Student: The target is a PqqD family protein from Sphingomonas, or possibly one domain of it: MPPTLSDRIVWQDVEGELVLFDLRDEKYHGLNPIASEIWRSIARGEDVDAIVDTLAACHDAPRATVAADVRAFVTQALADGLLEPDDQSR

The starting binder is this nanobody: QVQLQESGGGLVQAGGSLRLSCVASGRISSDDLMVWFRQAPGKERKFVAAIYGEVLRYAESVKGRFTISRDNAKNTVHLQMNSLKPEDTAVYYCHSVDLRARAEYWGKGTQVTVSS

Modelled complex:
Amino acid sequence: MPPTLSDRIVWQDVEGELVLFDLRDEKYHGLNPIASEIWRSIARGEDVDAIVDTLAACHDAPRATVAADVRAFVTQALADGLLEPDDQSR
Amino acid sequence: QVQLQESGGGLVQAGGSLRLSCVASGRISSDDLMVWFRQAPGKERKFVAAIYGEVLRYAESVKGRFTISRDNAKNTVHLQMNSLKPEDTAVYYCHSVDLRARAEYWGKGTQVTVSS
Repeated sequence: MPPTLSDRIVWQDVEGELVLFDLRDEKYHGLNPIASEIWRSIARGEDVDAIVDTLAACHDAPRATVAADVRAFVTQALADGLLEPDDQSR
Repeated sequence: QVQLQESGGGLVQAGGSLRLSCVASGRISSDDLMVWFRQAPGKERKFVAAIYGEVLRYAESVKGRFTISRDNAKNTVHLQMNSLKPEDTAVYYCHSVDLRARAEYWGKGTQVTVSS
């Protein structure tokens, strides 16, 4: 059950890194390169396993480490309101 | 270095329509984020609609009634406001955000007053 991007967030790719603007709070968020890739994958509608697989392959990194990083990003982004939980919460 | 000027505000009866325009003096990219905000008397400024490339965003309170669009040839952003309600009464501000430079510009605002 992948999270979705909050409607209040817009973003632009700035040389491989995303800069997000929160339309509600009028605040910027800069994403580091890894966080930017996670964000792009979520924007494409990919589930967590697909995001982890893509990142592990692209960065030649242990899948378990990548899974932990993806989970940490999603948890923080939900807390910050950048992501919304899946409305299929049942 | 970018100046924004809104126009098209005025007094309108509930159920009516207005079209706001925001003209930029200076170069803006079609990739720049352009936003309409509004501020009712005594209230916080609130997001109304945004356009960024082909991406459109709307506040829930205006979905289906307002349409944002951009005319890049004229360096202009429009807000078509239909089915206006008294709660839409506010000063409407045009806002430009260059995410690359983290630079932002505000217009002076245009008053929209919707009478019941």

How does it sit on the target?

Tutor: The model cannot place it with confidence. All structures and outcomes here are computed, plausible but untested by experiment. Numbering runs sequentially along each chain, without an antibody scheme.

Student: Is predicted binding preserved, improved, or reduced following Arg100Pro in CDR3?

Tutor: Preserved. Proline lies against the target's Gln12 and Val14, but those contacts bring no clear gain, so the starting design remains the current lead.

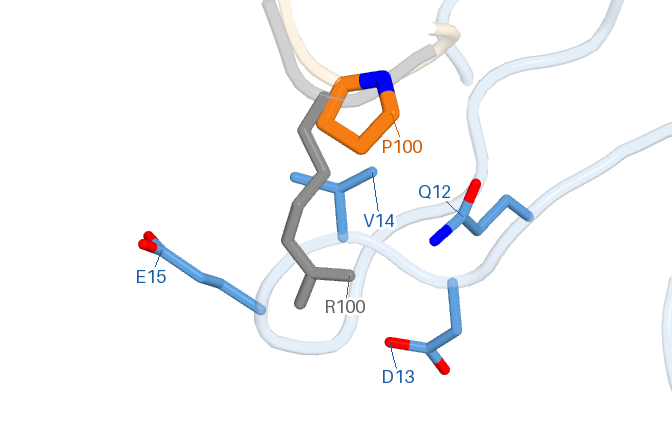
Arg100Pro near the target's Gln12 and Val14, with the old side chain gray, the new one orange and target residues blue. Here and below, any dashes link polar atoms that lie close in one sampled model; the text counts only contacts that most of the models share.

Student: With Ala50Glu + Tyr52Trp in CDR2, is modelled binding tightened or loosened?

Tutor: Loosened, by the look of it. The pair adds a charge and a larger ring, but neither design settles into a reliable pose, so contacts cannot say why.

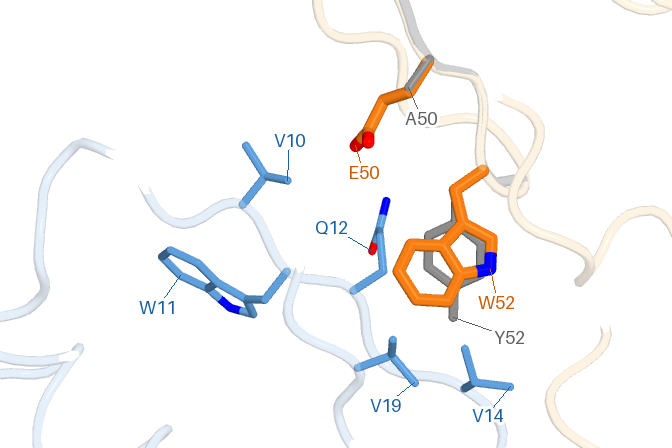
Ala50Glu + Tyr52Trp near the target's Val10, Trp11 and Gln12, with the old binder laid onto the new pose.

Student: Does Glu104Ser in CDR3 reduce predicted affinity?

Tutor: No, it leaves it about as is. The short serine only grazes the target's Tyr28, and we keep glutamate.

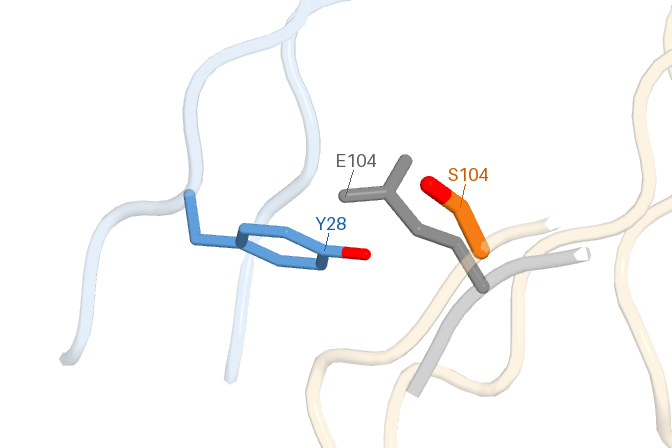
Glu104Ser beside the target's Tyr28.

Student: What is expected of binding after Val97Met + Leu99Val in CDR3?

Tutor: It is preserved. One hydrophobic side chain lengthens and the other shortens, while the placement stays uncertain. Neither mutation is kept.

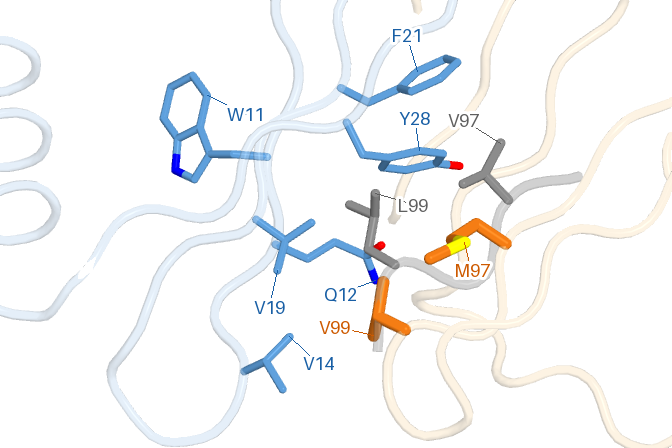
Val97Met + Leu99Val near the target's Trp11, Phe21 and Tyr28.

Student: Does Arg57Tyr + Arg100Asn, in CDR2 and CDR3, tighten or loosen the modelled binding?

Tutor: It appears to loosen it. Two positive charges go, but without a trustworthy pose we cannot trace the loss to either.

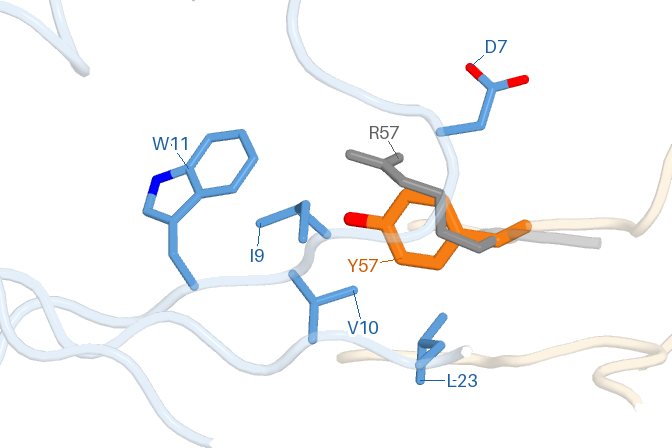
Arg57Tyr near the target's Asp7, Ile9 and Leu23.

Student: Does Asp32Thr + Val97Ile, in CDR1 and CDR3, lower predicted affinity?

Tutor: No, it raises it. The binder now has a defined position, with Ile97 against the target's Phe21, while Thr32 makes no lasting contact. Isoleucine's extra carbon may help cover that aromatic ring, though the mutations arrive together and neither can take the credit. This mutant becomes the current lead.

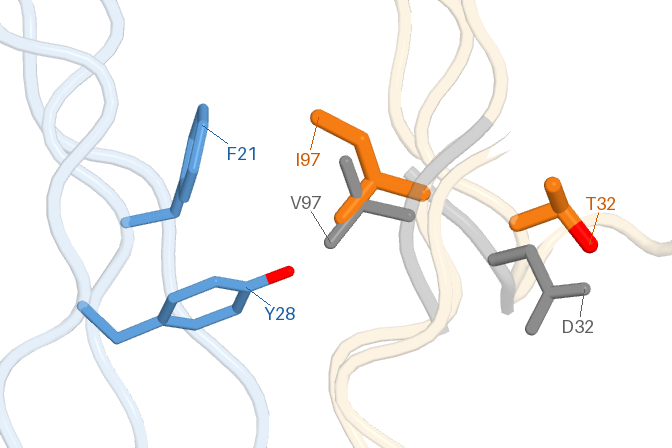
Asp32Thr + Val97Ile, with the target's Phe21 and Tyr28.

Student: Is modelled binding preserved, improved, or reduced following Ala101Ser in CDR3?

Tutor: Improved. Neither alanine nor serine keeps in touch with the target, so contacts do not explain it. The hydroxyl might suit an exposed loop position. Ser101 joins the current lead.

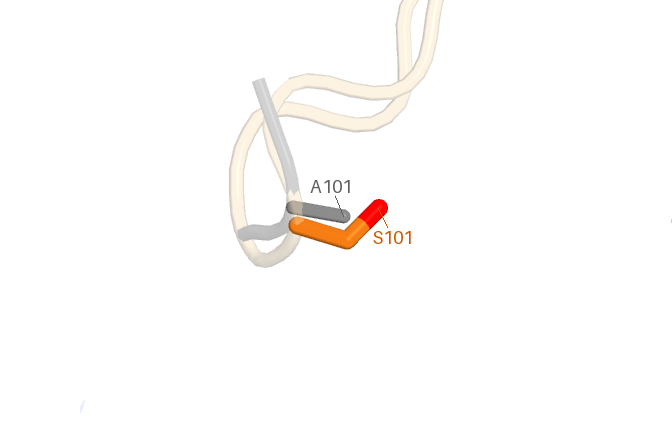
Ala101Ser, with no target residue close enough to be drawn.

Student: With Asp31Asn in CDR1, is predicted binding tighter or looser?

Tutor: Seemingly neither. Both side chains just brush the target's Gln12, which suggests the charge matters little here. Asp31 stays.

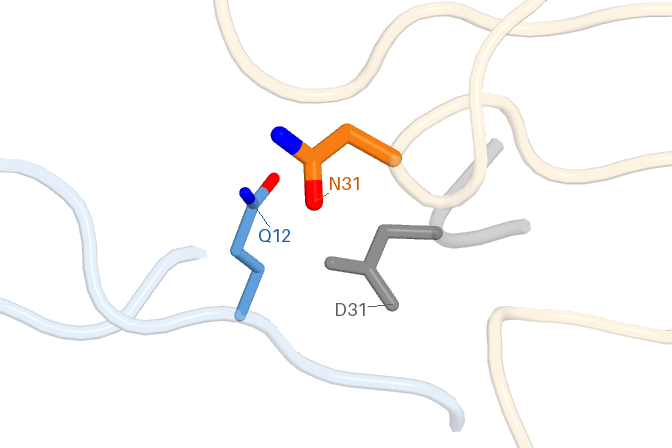
Asp31Asn beside the target's Gln12.

Student: Does Tyr52Leu in CDR2 reduce the expected affinity?

Tutor: No, it raises it. Tyrosine rests on the target's Gln12 and hydrogen-bonds to it, whereas leucine settles against the target's Val10. A compact hydrophobic contact with that strand seems worth more than the hydrogen bond. The current lead now carries Leu52 along with Thr32, Ile97 and Ser101.

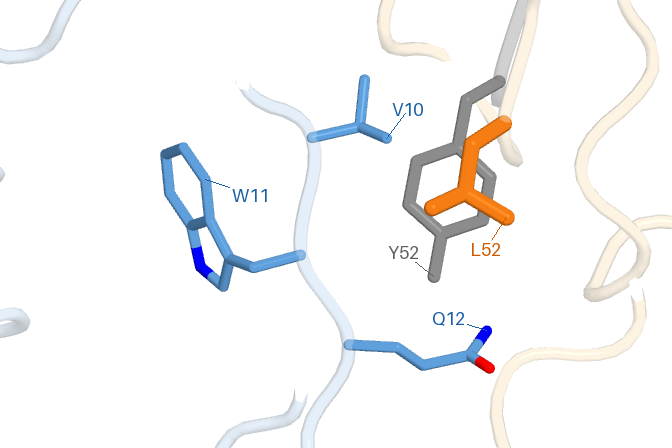
Tyr52Leu near the target's Val10, Trp11 and Gln12.

Student: How does predicted binding fare following Arg57Leu in CDR2?

Tutor: It is greatly reduced. Arginine hydrogen-bonds to the backbone of the target's Asp7 and Ile9 and lies along Asp7 and Leu23. Leucine touches the target's Arg8, Val10 and Leu23, but its side chain cannot hydrogen-bond. Nonpolar contact apparently cannot replace that hold on the backbone, so Arg57 stays.

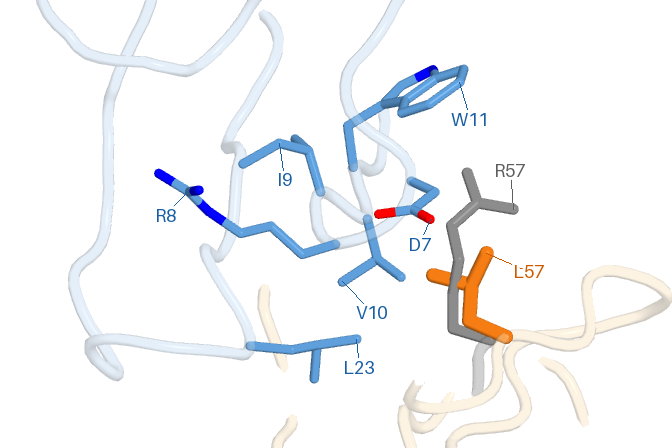
Arg57Leu among the target's Asp7, Arg8, Ile9, Val10 and Leu23.

Student: With Arg102Met + Glu104Leu in CDR3, is modelled binding tightened or loosened?

Tutor: Much loosened, by the look of it. Methionine still leans on the target's Tyr28, as arginine does, but leucine loses glutamate's hydrogen bond to that tyrosine and scarcely reaches it. The binder's Leu52 picks up the target's Gln12, yet Leu99 leaves Trp11 and Phe21, and Arg100 leaves Val14. The pair seems to displace the loop, and we drop it.

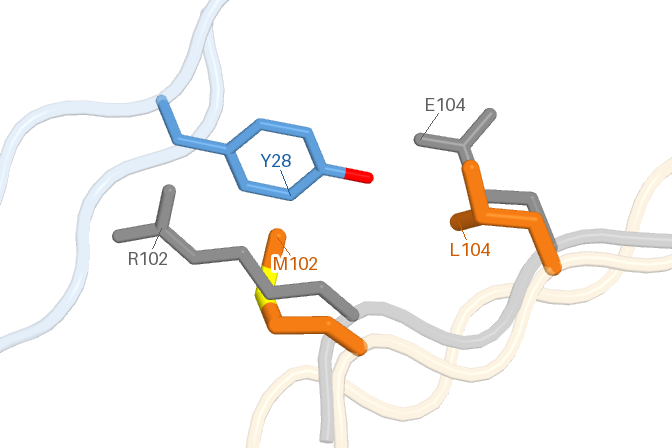
Arg102Met + Glu104Leu around the target's Tyr28.

Student: Does Leu52Gly + Ile97Asp reduce predicted affinity?

Tutor: Yes, sharply. In the current lead, Leu52 covers the target's Val10 and Ile97 meets Phe21 and Tyr28. The mutant has no dependable pose. Glycine removes a side chain and aspartate brings a charge to an aromatic patch, so either could be responsible.

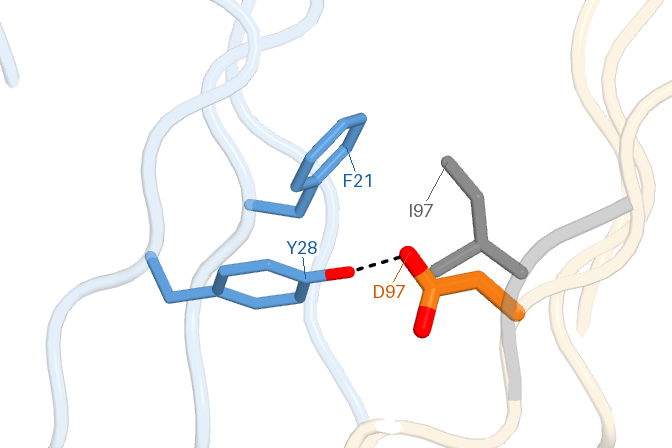
Ile97Asp near the target's Phe21 and Tyr28.

Student: Is expected binding preserved, improved, or reduced following Leu99Tyr in CDR3?

Tutor: Greatly reduced. Leucine nestles among the target's Trp11, Gln12, Phe21 and Tyr28, and with tyrosine the model can no longer place the binder reliably. A long, rigid ring with a polar tip probably fits that space poorly.

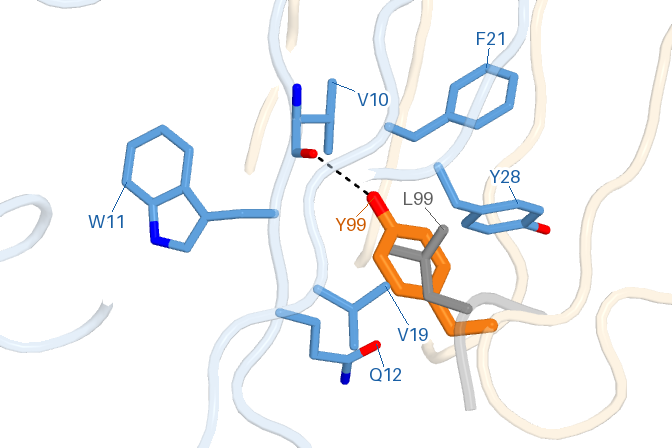
Leu99Tyr among the target's Trp11, Gln12, Phe21 and Tyr28.

Student: Does Arg57Asn tighten or loosen predicted binding?

Tutor: It appears to loosen it. Asparagine keeps a hydrogen bond to the backbone of the target's Asp7 and still touches Leu23, but loses the bond to Ile9 and the packing along Asp7. The loss is milder than with leucine, which fits the idea that backbone bonding matters and arginine's reach supplies more of it.

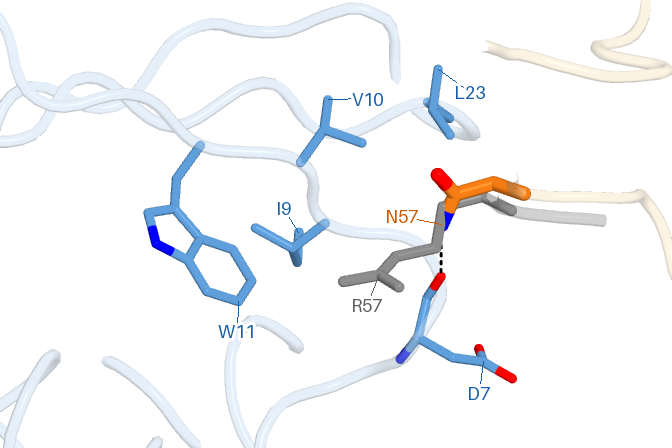
Arg57Asn near the target's Asp7, Ile9 and Leu23.

Student: Does Leu33Ile + Ile97Pro, in CDR1 and CDR3, reduce modelled affinity?

Tutor: Yes, it reduces it. Leu33 spans the target's Val10 and Phe21, while isoleucine only skims Val10 and Gln12. Pro97 retains the contacts with Phe21 and Tyr28, and the binder's Leu52 gains Gln12. Poorer packing at 33 could be the cause, but so could proline's constraint on the backbone.

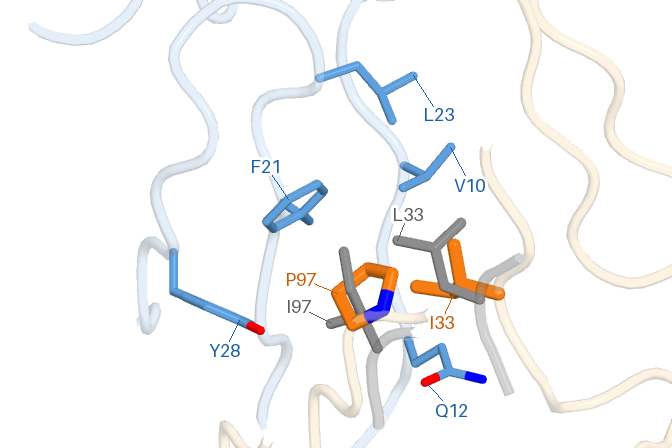
Leu33Ile + Ile97Pro near the target's Val10, Gln12, Phe21 and Tyr28.

Student: What happens to predicted binding following Leu99Trp + Arg100His?

Tutor: It is greatly reduced. Tryptophan keeps the target's Trp11, Gln12 and Phe21 and adds Val10 and Val19, but gives up Tyr28. Histidine meets the target's Val14, as arginine does. Elsewhere, the binder's Lys63 loses its salt bridge to Asp7, and Glu104 its hydrogen bond to Tyr28. The bulky ring may shift the whole binder, though histidine's part cannot be separated.

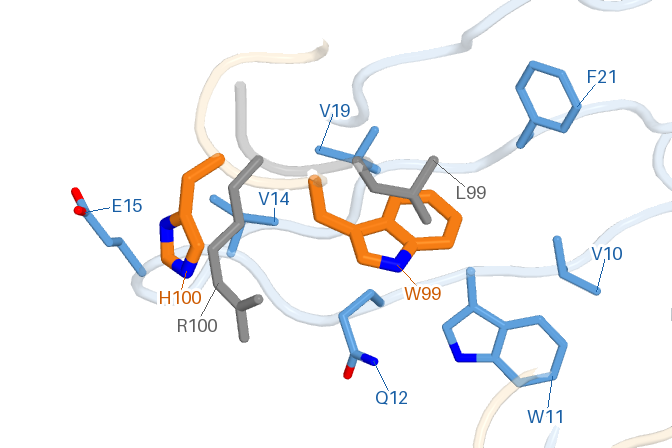
Leu99Trp + Arg100His near the target's Val10, Trp11, Gln12, Val14, Val19 and Phe21.

Student: With Leu99Gly, is modelled binding tightened or loosened?

Tutor: Much loosened, it seems. Glycine has no side chain to fill leucine's place among the target's Trp11, Gln12, Phe21 and Tyr28, and the pose becomes uncertain. Together with tyrosine, this suggests the site needs filling with something of about leucine's size.

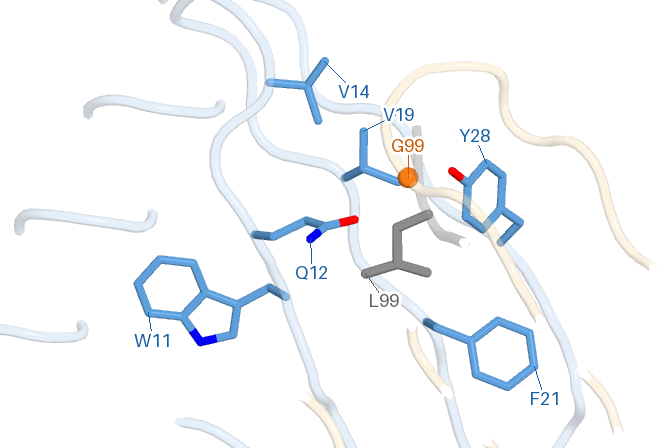
Leu99Gly near the target's Trp11, Gln12, Phe21 and Tyr28.

Student: Does Leu33Phe reduce predicted affinity?

Tutor: Yes, it does. Phenylalanine keeps the target's Val10 but trades Phe21 for Gln12, which the binder's Leu52 now touches too. With only one mutation, this is better evidence that leucine's shape, reaching both Val10 and Phe21, is what suits the position.

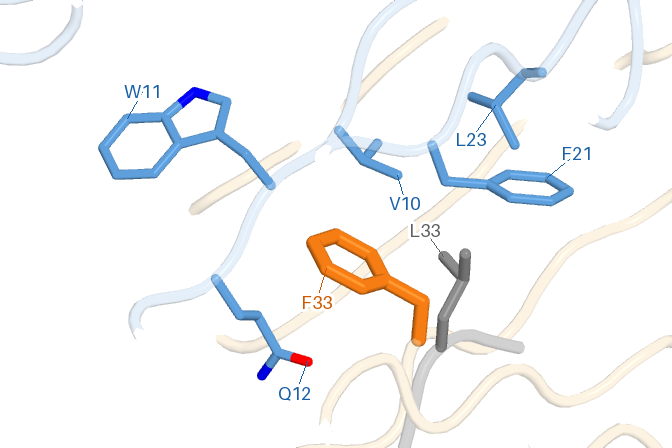
Leu33Phe near the target's Val10, Gln12 and Phe21.

Student: Is expected binding preserved, improved, or reduced following Leu33Val + Ile97Met?

Tutor: Greatly reduced. The shorter valine reaches the target's Val10 but not Phe21, while methionine keeps isoleucine's contacts with Phe21 and Tyr28. The backbone of the binder's Ser30 gains a hydrogen bond to Gln12, but Leu99 comes away from Trp11, Gln12 and Phe21. Positions 33 and 97 may together help seat Leu99.

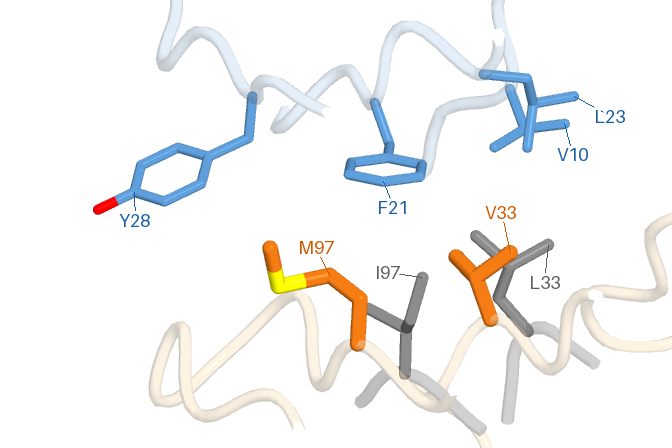
Leu33Val + Ile97Met near the target's Val10, Phe21 and Tyr28.

Student: Which design comes out best overall?

Tutor: The one carrying Asp32Thr + Tyr52Leu + Val97Ile + Ala101Ser: QVQLQESGGGLVQAGGSLRLSCVASGRISSDTLMVWFRQAPGKERKFVAAILGEVLRYAESVKGRFTISRDNAKNTVHLQMNSLKPEDTAVYYCHSIDLRSRAEYWGKGTQVTVSS

It is predicted to bind far better than the starting design, although the modelled interface is only moderately certain.

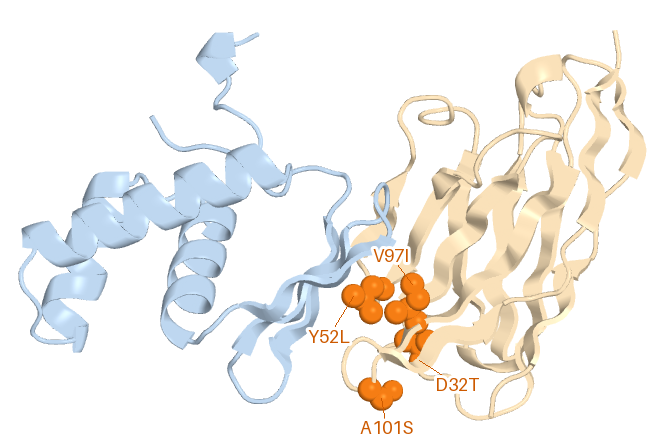
The whole final complex, with the target pale blue, the binder pale orange and the side chains that differ from the start as orange spheres.

Student: So what does this target want from a binder?

Tutor: The predictions favor medium-sized aliphatic side chains on its strands. The binder's Leu99 sits among the target's Trp11, Gln12, Phe21 and Tyr28, Ile97 meets Phe21 and Tyr28, Leu33 spans Val10 and Phe21, and Leu52 covers Val10. The binder's Val35, Phe47 and Ala50 also gather on the target's Leu23.

Around that core they favor polar anchors, most clearly Arg57 bonding to the backbone of the target's Asp7 and Ile9. The binder's Arg102 and Glu104 hold Tyr28, though the evidence for them comes from a paired change. Framework residues Lys63 and Arg45 form salt bridges with the target's Asp7 and Glu26, but no mutant tests them directly. Away from the contacts, serine is preferred to alanine at 101.

The predictions argue against aromatic rings or glycine at 99, a ring at 33, shorter side chains at 57, and stripping hydrophobic cover from 52 and 97 together. They also warn against gaining new contacts at the cost of the packing around the target's Phe21 or the hydrogen bonds at the rim.